# Designing a minibinder against a fungal D-lactate dehydratase

The target is a D-lactate dehydratase from the fungal order Agaricales, possibly a single domain of it. The binding site is a largely hydrophobic surface of helices, strands and loops.

Target sequence: MPVVLFVDYPHTKLYAPLIDHKFQDKYDLLVVPGGAKGADTISKNANVQELVRQYYEKKLVGMICAGSLAAKTSGLPKQPLTSHPSVKKQLEKDFEYSEESVVISGNGNLVTSRGPGTAFPFALALVEILCGTKKRTEVQNPMVFPPGTPF

The binder is a helical miniprotein of 67 residues.

Starting sequence: QEDPLLRATRDPSLRIIATVFASVLAQIEDPKERAEILAEQSRPFSSFFKDEEERREFIESILSLLS

Modelled complex:
């Protein structure tokens, strides 16, 4: 069952939809958000960094906008990654920077995206990884998107 | 205490989508702007809700997580 984590400044908050009954690893997904003032501060939080490493190794981590800074501050290896353009310079030396709407790395355990305009492609990629392609199709098909929406 | 997202929706895929939108809205400090953006961004999946009241409850649950 999918489990979603949400990390927000100034305190780490975990938003956990209902997950399987055992809760052995409590959550299936960690999402690291961006923040207008706090992305750098959030990414330097030691508890966030440890959660990022744990979910990267065994589960799933999503990072969007400036949230991708956490990949650098958590010491993740060089791999393809995207982010909001405003933090590209901070990431391009440490990662294989990509401008694709959604980038999947870490053998499927790291998903990064760019911003509010790529939120649906990002969410649908996570749905596919956690719930399967059939479920992604069921979710995506009834949606009505503007032409040119990046998937 | 039950997670507000769980109360608004029991579909795991909608919970993932809601969490992604909450993560995007966390970048916006103005609560009125958050609500306006979320109302607009939730239109593509309006068909998952029985009626407008259920959609509003879903939106309110996301906004409450950010408050």
């Amino acid at each position: 069952m999918p489990v979603v984590l949400f990390v927000d400044y100034p305190h780490t908050k975990l938003y956990a939809p209902l997950i399987d009954h055992k809760f052995q690893d409590k959550y299936d997904l960690l999402v690291v958000p961006g923040g207008a003032k706090g992305a750098d501060t959030i990414s330097k939080n030691a508890n966030v960094q440890e959660l990022v490493r744990q979910y990267y190794e065994k589960k799933l981590v999503g990072m969007i906008c400036a949230g991708s800074l956490a990949a650098k501050t958590s010491g993740l290896p060089k791999q393809p990654l995207t982010s909001h353009p405003s933090v590209k310079k901070q990431l391009e030396k440490d990662f294989e920077y990509s401008e694709e709407s959604v980038v999947i790395s870490g053998n499927g355990n790291l998903v990064t995206s760019r911003g509010p305009g790529t939120a649906f492609p990002f969410a649908l990629a996570l749905v596919e990884i956690l719930c399967g392609t059939k479920k992604r199709t069921e979710v995506q098909n009834p949606m009505v998107f503007p032409p040119g929406t990046p998937f | 205490q039950e997670d507000p997202l769980l109360r608004a929706t029991r579909d795991p895929s909608l919970r993932i989508i809601a969490t992604v939108f909450a993560s995007v809205l966390a970048q916006i400090e103005d609560p009125k702007e958050r609500a306006e953006i979320l109302a607009e961004q939730s239109r593509p999946f309006s068909s998952f809700f029985k009626d407008e009241e259920e959609r509003r409850e879903f939106i309110e649950s996301i906004l409450s997580l950010l408050s």

All structures and binding effects here are computed, not measured. Each variant changes the binder and is compared with the reference, the best design up to that point.

## 1. Position 13

Serine 13 to alanine alters a helix 2 residue lying against the target's Val127 and Lys135. Does this improve, impair or maintain predicted binding?

It likely improves it, and the variant becomes the reference. Ala13 keeps the same partners, while binder Asp3 reaches target Pro17. Alanine probably helps by favoring the helix and removing a hydroxyl from nonpolar surroundings.

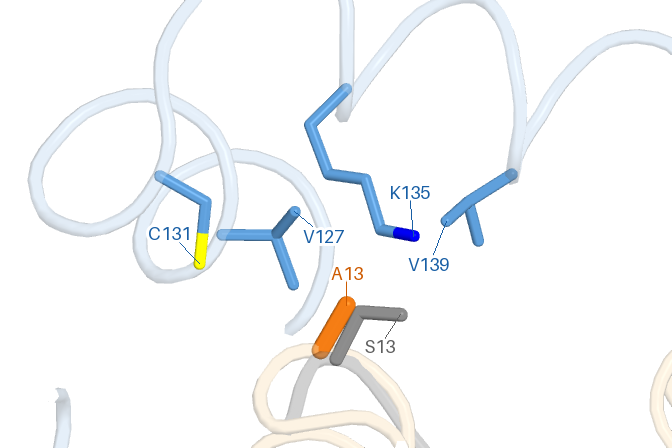
Serine 13 to alanine near target Val127 and Lys135, with the old side chain gray, the new one orange and target residues blue. These views use one predicted model apiece and draw its polar contacts as dashes; the text goes by what most predictions agree on, which may be fewer bonds.

## 2. Positions 5 and 12

Leucine 5 to glutamate accompanies proline 12 to histidine. Leu5, in helix 1, has no lasting target contact; Pro12, in helix 2, touches target Pro2. Where does the variant land relative to the reference?

It is predicted to fall below it and is dropped. The complex cannot be modelled with confidence, so no contacts explain the result and neither change can be singled out.

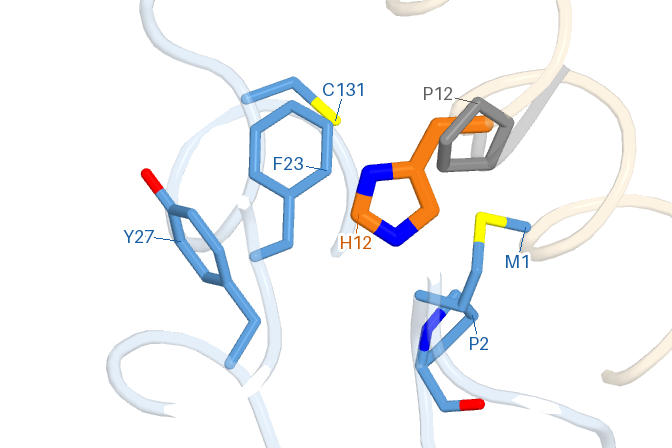
Proline 12 to histidine near target Met1, Pro2 and Cys131.

## 3. Positions 3 and 17

Aspartate 3 to leucine comes with isoleucine 17 to tryptophan. Loop residue Asp3 touches target Pro17, and Ile17, in helix 2, grazes target Ala123, Val127, Val139 and Met143. Is the variant predicted to strengthen or weaken binding?

It is predicted to weaken it, and the reference stays. No reliable binding arrangement emerges. Tryptophan may be too bulky here, but that is a guess, and Leu3 could contribute.

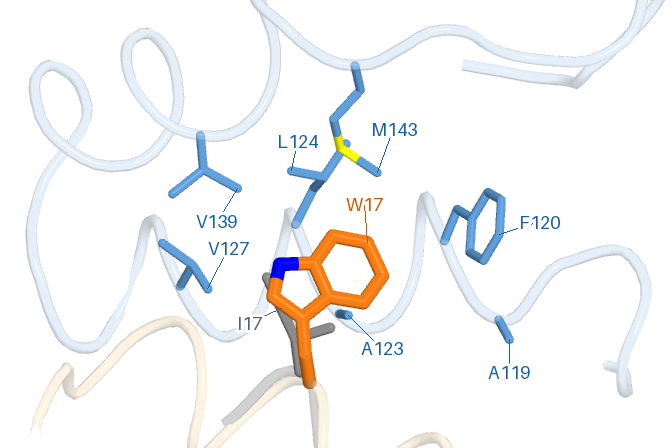
Isoleucine 17 to tryptophan near target Ala123, Val127, Val139 and Met143.

## 4. Positions 5 and 27

Leucine 5 to tyrosine is paired with glutamine 27 to valine. Leu5 has no regular partner, while loop residue Gln27 rests on target Gly34 and Gly35. Should this pair be avoided?

Not necessarily; it is predicted to be neutral, though it is not kept. Tyr5 finds no partner either, and Val27 covers the same glycines, suggesting that glutamine's amide is dispensable. Binder Asp3 and Arg15 lose their target contacts.

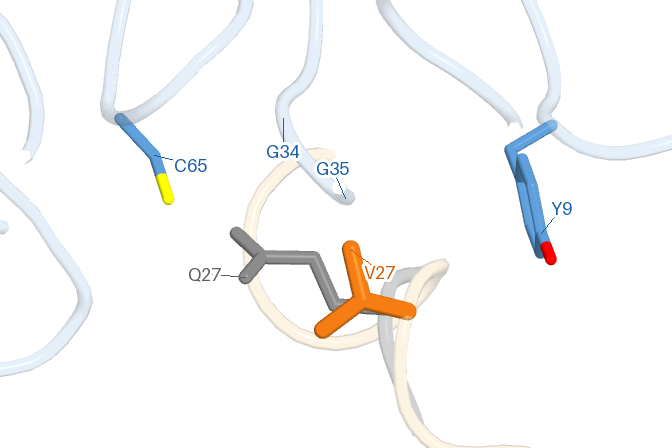
Glutamine 27 to valine near target Gly34 and Gly35.

## 5. Positions 24 and 48

Valine 24 to methionine joins phenylalanine 48 to histidine. Val24, in helix 2, touches target Pro116; Phe48, in helix 3, meets target Val139 and Pro142. True or false: the variant is a weaker binder in the prediction.

False: it is predicted to be stronger and becomes the reference. Met24 extends to target Ile64 and Ala119. His48 keeps the old partners, adds Met143 and hydrogen-bonds to the Val139 backbone, which phenylalanine's ring cannot do. Either change could account for the gain.

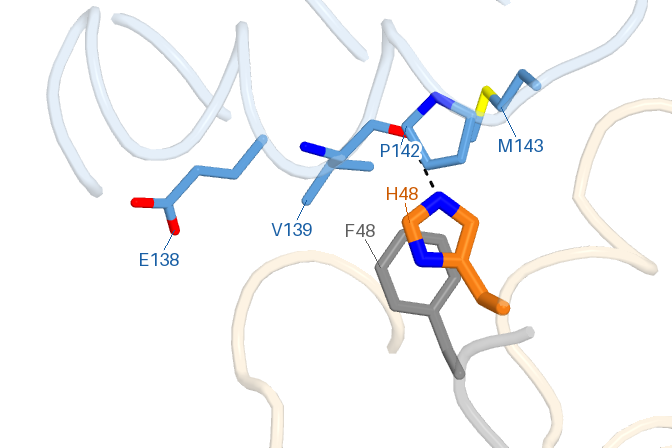
Phenylalanine 48 to histidine near target Val139, Pro142 and Met143.

## 6. Positions 23 and 24

Serine 23 to threonine and methionine 24 to glutamate both fall in helix 2. Ser23 touches target Pro33, and Met24 spans target Ile64, Pro116 and Ala119. Does the pair strengthen or weaken the modelled complex?

It weakens it and is set aside. Thr23 adds target Phe6 and Val31, but Glu24 retains only Ile64. Crowding by threonine or the new charge near nonpolar residues could be responsible.

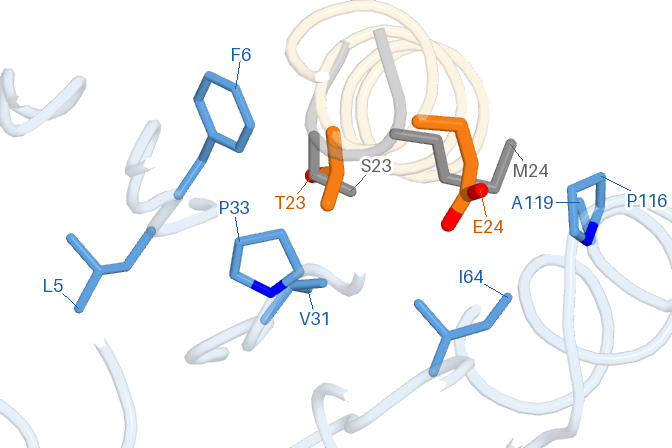
Serine 23 to threonine and methionine 24 to glutamate near target Val31, Pro33, Ile64 and Pro116.

## 7. Position 24

Methionine 24 to glutamate now comes alone, replacing the side chain that meets target Ile64, Pro116 and Ala119. Does it improve, impair or maintain predicted binding?

It likely maintains it, and the reference stands. The binder settles differently, with Glu24 touching target Ile64 and hydrogen-bonding to the Gly34 backbone. The previous loss therefore probably comes from Thr23 or the combination.

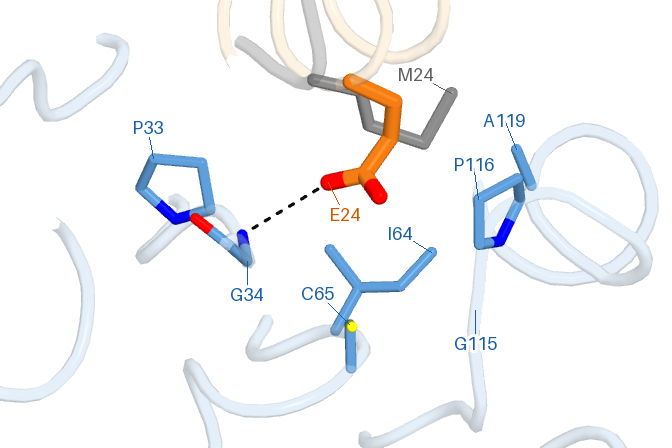
Methionine 24 to glutamate near target Gly34, Ile64 and Pro116.

## 8. Positions 26 and 45

Alanine 26 to leucine is combined with phenylalanine 45 to leucine. Ala26, in helix 2, makes no consistent target contact; Phe45, in helix 3, lies against target Phe120 and Met143. Where does this variant land relative to the reference?

It is predicted to land far above it and becomes the new reference. Leu26 reaches target Pro33, Leu45 keeps both partners, and binder Ser47 gains target Pro142. Added hydrophobic cover and a closer fit of helix 3 are both plausible, and their shares are unknown.

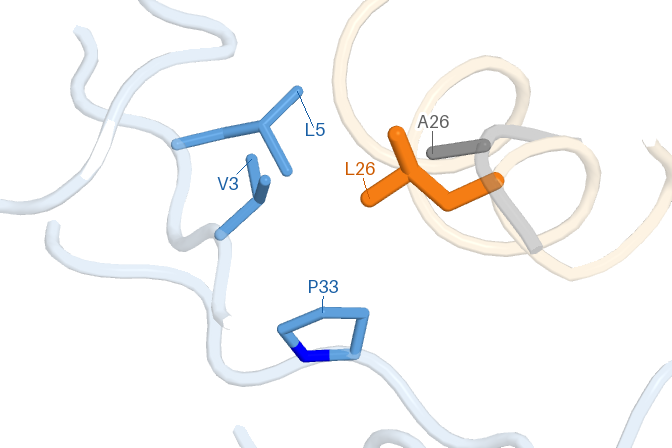
Alanine 26 to leucine near target Val3, Leu5 and Pro33.

## 9. Positions 20 and 35

Valine 20 to isoleucine comes with alanine 35 to serine. Val20, in helix 2, sits against target Phe122 and Ala123; Ala35, in helix 3, has no regular target partner. Is the variant predicted to strengthen or weaken binding?

It is predicted to weaken it and is dropped. Ile20 adds target Val31 and Leu126, while binder Ile16 loses Leu126. Ser35 stays clear of the target. The contacts offer no clear explanation, though serine may destabilize its helix.

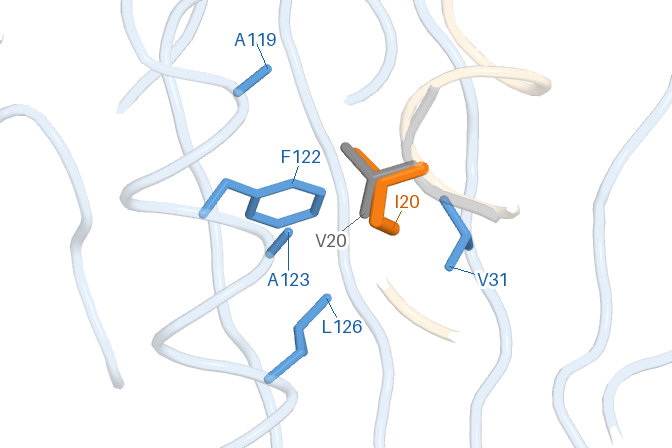
Valine 20 to isoleucine near target Val31, Phe122, Ala123 and Leu126.

## 10. Positions 17 and 44

Isoleucine 17 to valine accompanies proline 44 to alanine. Ile17 touches target Ala123, and Pro44, in helix 3, nestles against target Phe120 and Phe145. Should this pair be avoided?

Yes, predicted binding drops sharply, so the reference stays. Both new residues only brush the target, and binder Ser47 loses its hydrogen bond to the target's Pro142 backbone. Shrinking both side chains probably loosens the hydrophobic fit.

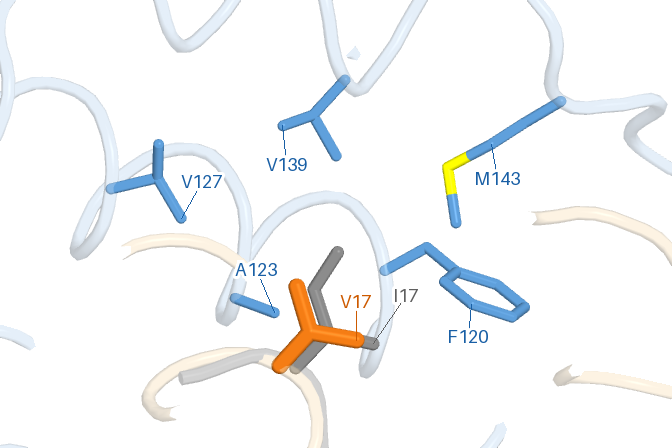
Isoleucine 17 to valine near target Ala123, Val127 and Val139.

## 11. Position 48

Histidine 48 to aspartate replaces a residue that touches target Val139 and Met143 and hydrogen-bonds to the Val139 backbone. True or false: this makes a weaker binder in the prediction.

True: it is predicted to be weaker, and His48 stays. Asp48 still touches Val139 but loses Met143 and the hydrogen bond. A short carboxylate cannot donate to a backbone carbonyl, and nearby target Glu138 may repel it.

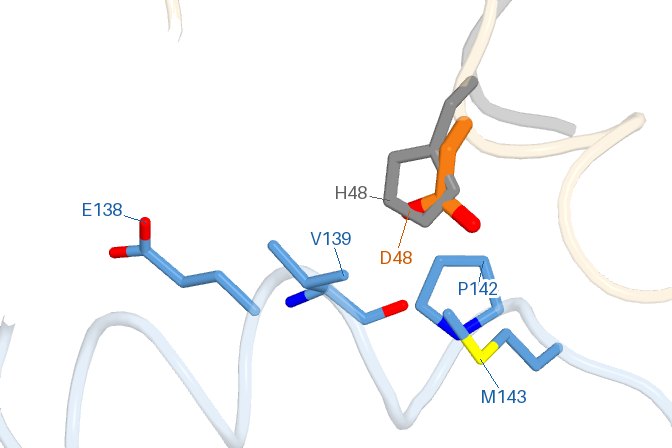
Histidine 48 to aspartate near target Glu138, Val139 and Met143.

## 12. Positions 20 and 24

Valine 20 to isoleucine is paired with methionine 24 to glutamate. Val20 meets target Phe122 and Ala123, and Met24 meets target Ile64 and Pro116. Does the pair strengthen or weaken the modelled complex?

It does neither and is not kept. Ile20 again adds target Val31 and takes Leu126 from binder Ile16, while Glu24 retains Pro116. Isoleucine seems tolerable, hinting that Ser35 contributes to the loss in variant 9.

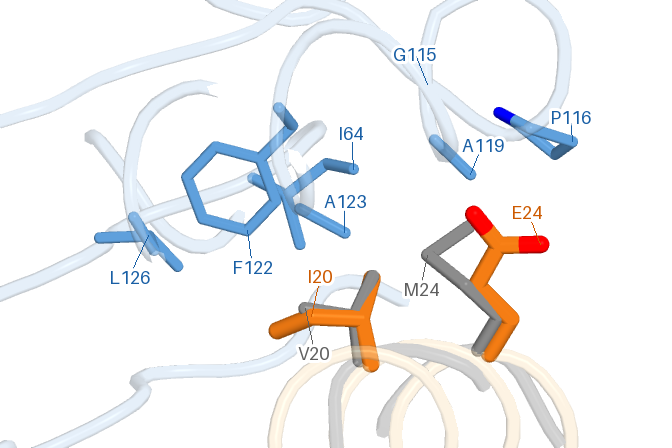
Valine 20 to isoleucine and methionine 24 to glutamate near target Pro116, Phe122 and Leu126.

## 13. Positions 44 and 45

Proline 44 to alanine joins leucine 45 to phenylalanine. Both old residues touch target Phe120, with Pro44 also meeting Phe145 and Leu45 meeting Met143. Does the pair improve, impair or maintain predicted binding?

It likely impairs it greatly and is dropped. Ala44 loses Phe145, though its backbone hydrogen-bonds to that of target Val144. Phe45 keeps the same partners, but binder Ser47 and His48 lose contacts. Both Ala44 variants fare badly, suggesting that proline's ring suits this aromatic patch, although neither isolates it.

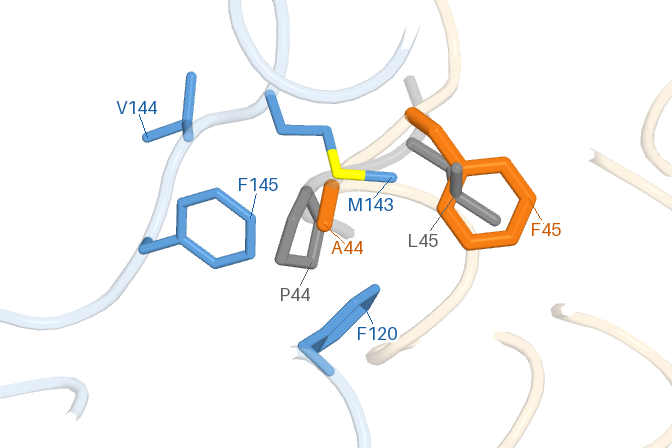
Proline 44 to alanine and leucine 45 to phenylalanine near target Phe120, Met143 and Phe145.

## 14. Position 23

Serine 23 to glutamate replaces the small residue beside target Pro33. Where does the variant land relative to the reference?

It is predicted to land far below it, so Ser23 stays. Glu23 touches target Ile64 and hydrogen-bonds to the Gly34 backbone, but the binder is displaced: its Val20 leaves target Phe122, and its Pro44 leaves Phe120. There is probably too little room for a long, charged side chain.

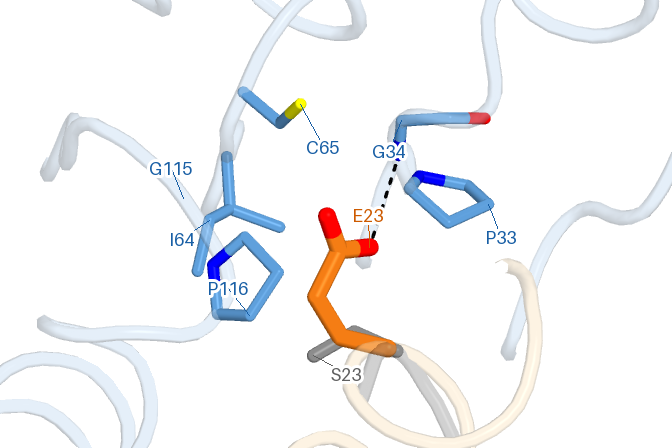
Serine 23 to glutamate, with the old binder overlaid on the new pose, near target Pro33, Gly34 and Ile64.

## 15. Position 21

Phenylalanine 21 to tryptophan alters a helix 2 residue resting against target Phe120. Is it predicted to strengthen or weaken binding?

It is predicted to weaken it and is set aside. Trp21 adds target Ala119, but binder Ser47 and His48 draw back from target Pro142 and Met143, respectively. The larger ring may nudge helix 3 away.

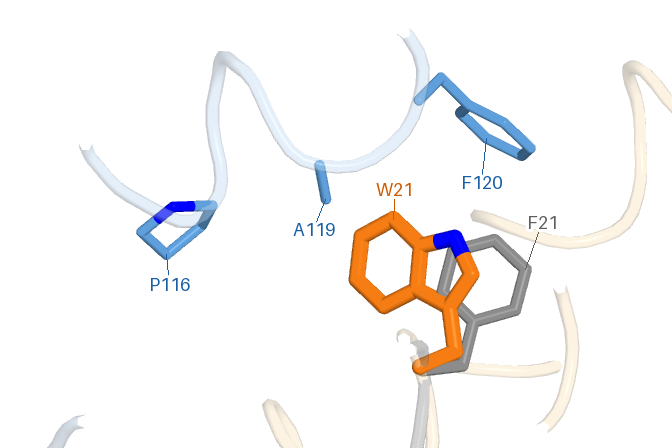
Phenylalanine 21 to tryptophan near target Ala119 and Phe120.

## 16. Positions 2 and 24

Glutamate 2 to leucine comes with methionine 24 to glutamate. Loop residue Glu2 has no lasting target contact, while Met24 touches target Ile64 and Pro116. Should this pair be avoided?

Not necessarily; predicted binding hardly moves, and the reference stays. Leu2 finds no partner, and Glu24 only skims the target around Ile64 and Pro116. Methionine's contacts again appear dispensable.

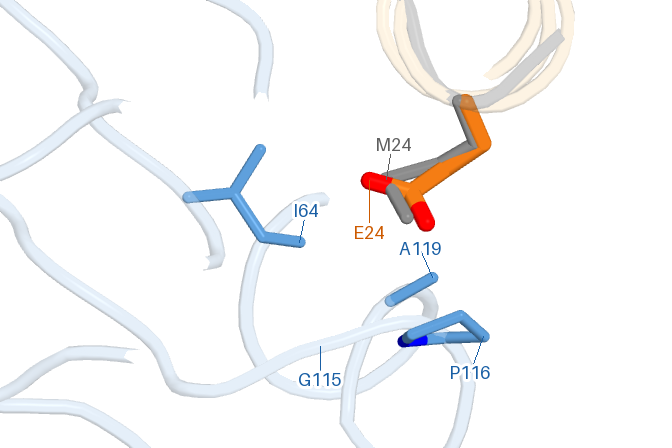
Methionine 24 to glutamate near target Ile64, Gly115, Pro116 and Ala119.

## The best design

Variant 8 is the best overall, carrying Ala13, Met24, Leu26, Leu45 and His48. It is predicted to bind far better than the starting design, with a confidently modelled interface.

Final sequence: QEDPLLRATRDPALRIIATVFASMLLQIEDPKERAEILAEQSRPLSSHFKDEEERREFIESILSLLS

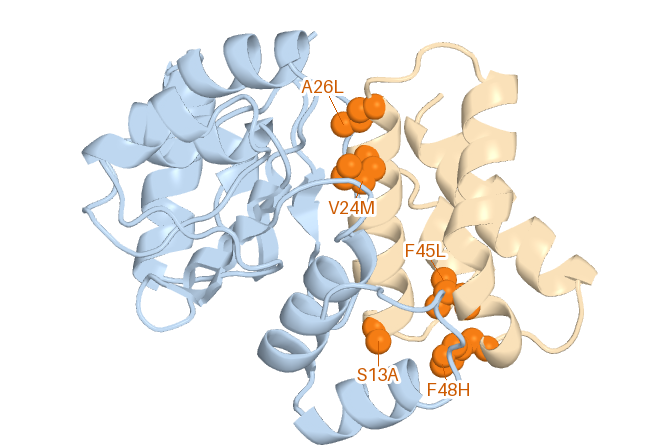
The final complex, with the target pale blue, the binder pale orange and side chains that differ from the start as orange spheres.

## What this target wants

The predictions favor a closely fitted hydrophobic face on binder helix 2. Ala13, Ile16, Ile17, Val20 and Phe21 line the target helix running from Phe120 to Leu130, while binder Asp11 forms a salt bridge with target Lys135. Beside target Pro33, they favor a small serine at position 23 and, as part of a paired change, leucine at 26.

On helix 3, they favor Pro44 and Leu45 against the target's Phe120, Met143 and Phe145 patch, with Ser47 and His48 hydrogen-bonding to the backbone of target Pro142 and Val139, respectively. Binder positions 2, 24 and 27 appear more tolerant.

The predictions argue against glutamate at 23, aspartate at 48 and tryptophan at 21. Alanine at 44, threonine at 23 and either replacement at 17 are also suspect, though tested only in pairs. Extra contacts do not appear to help when they displace neighboring ones.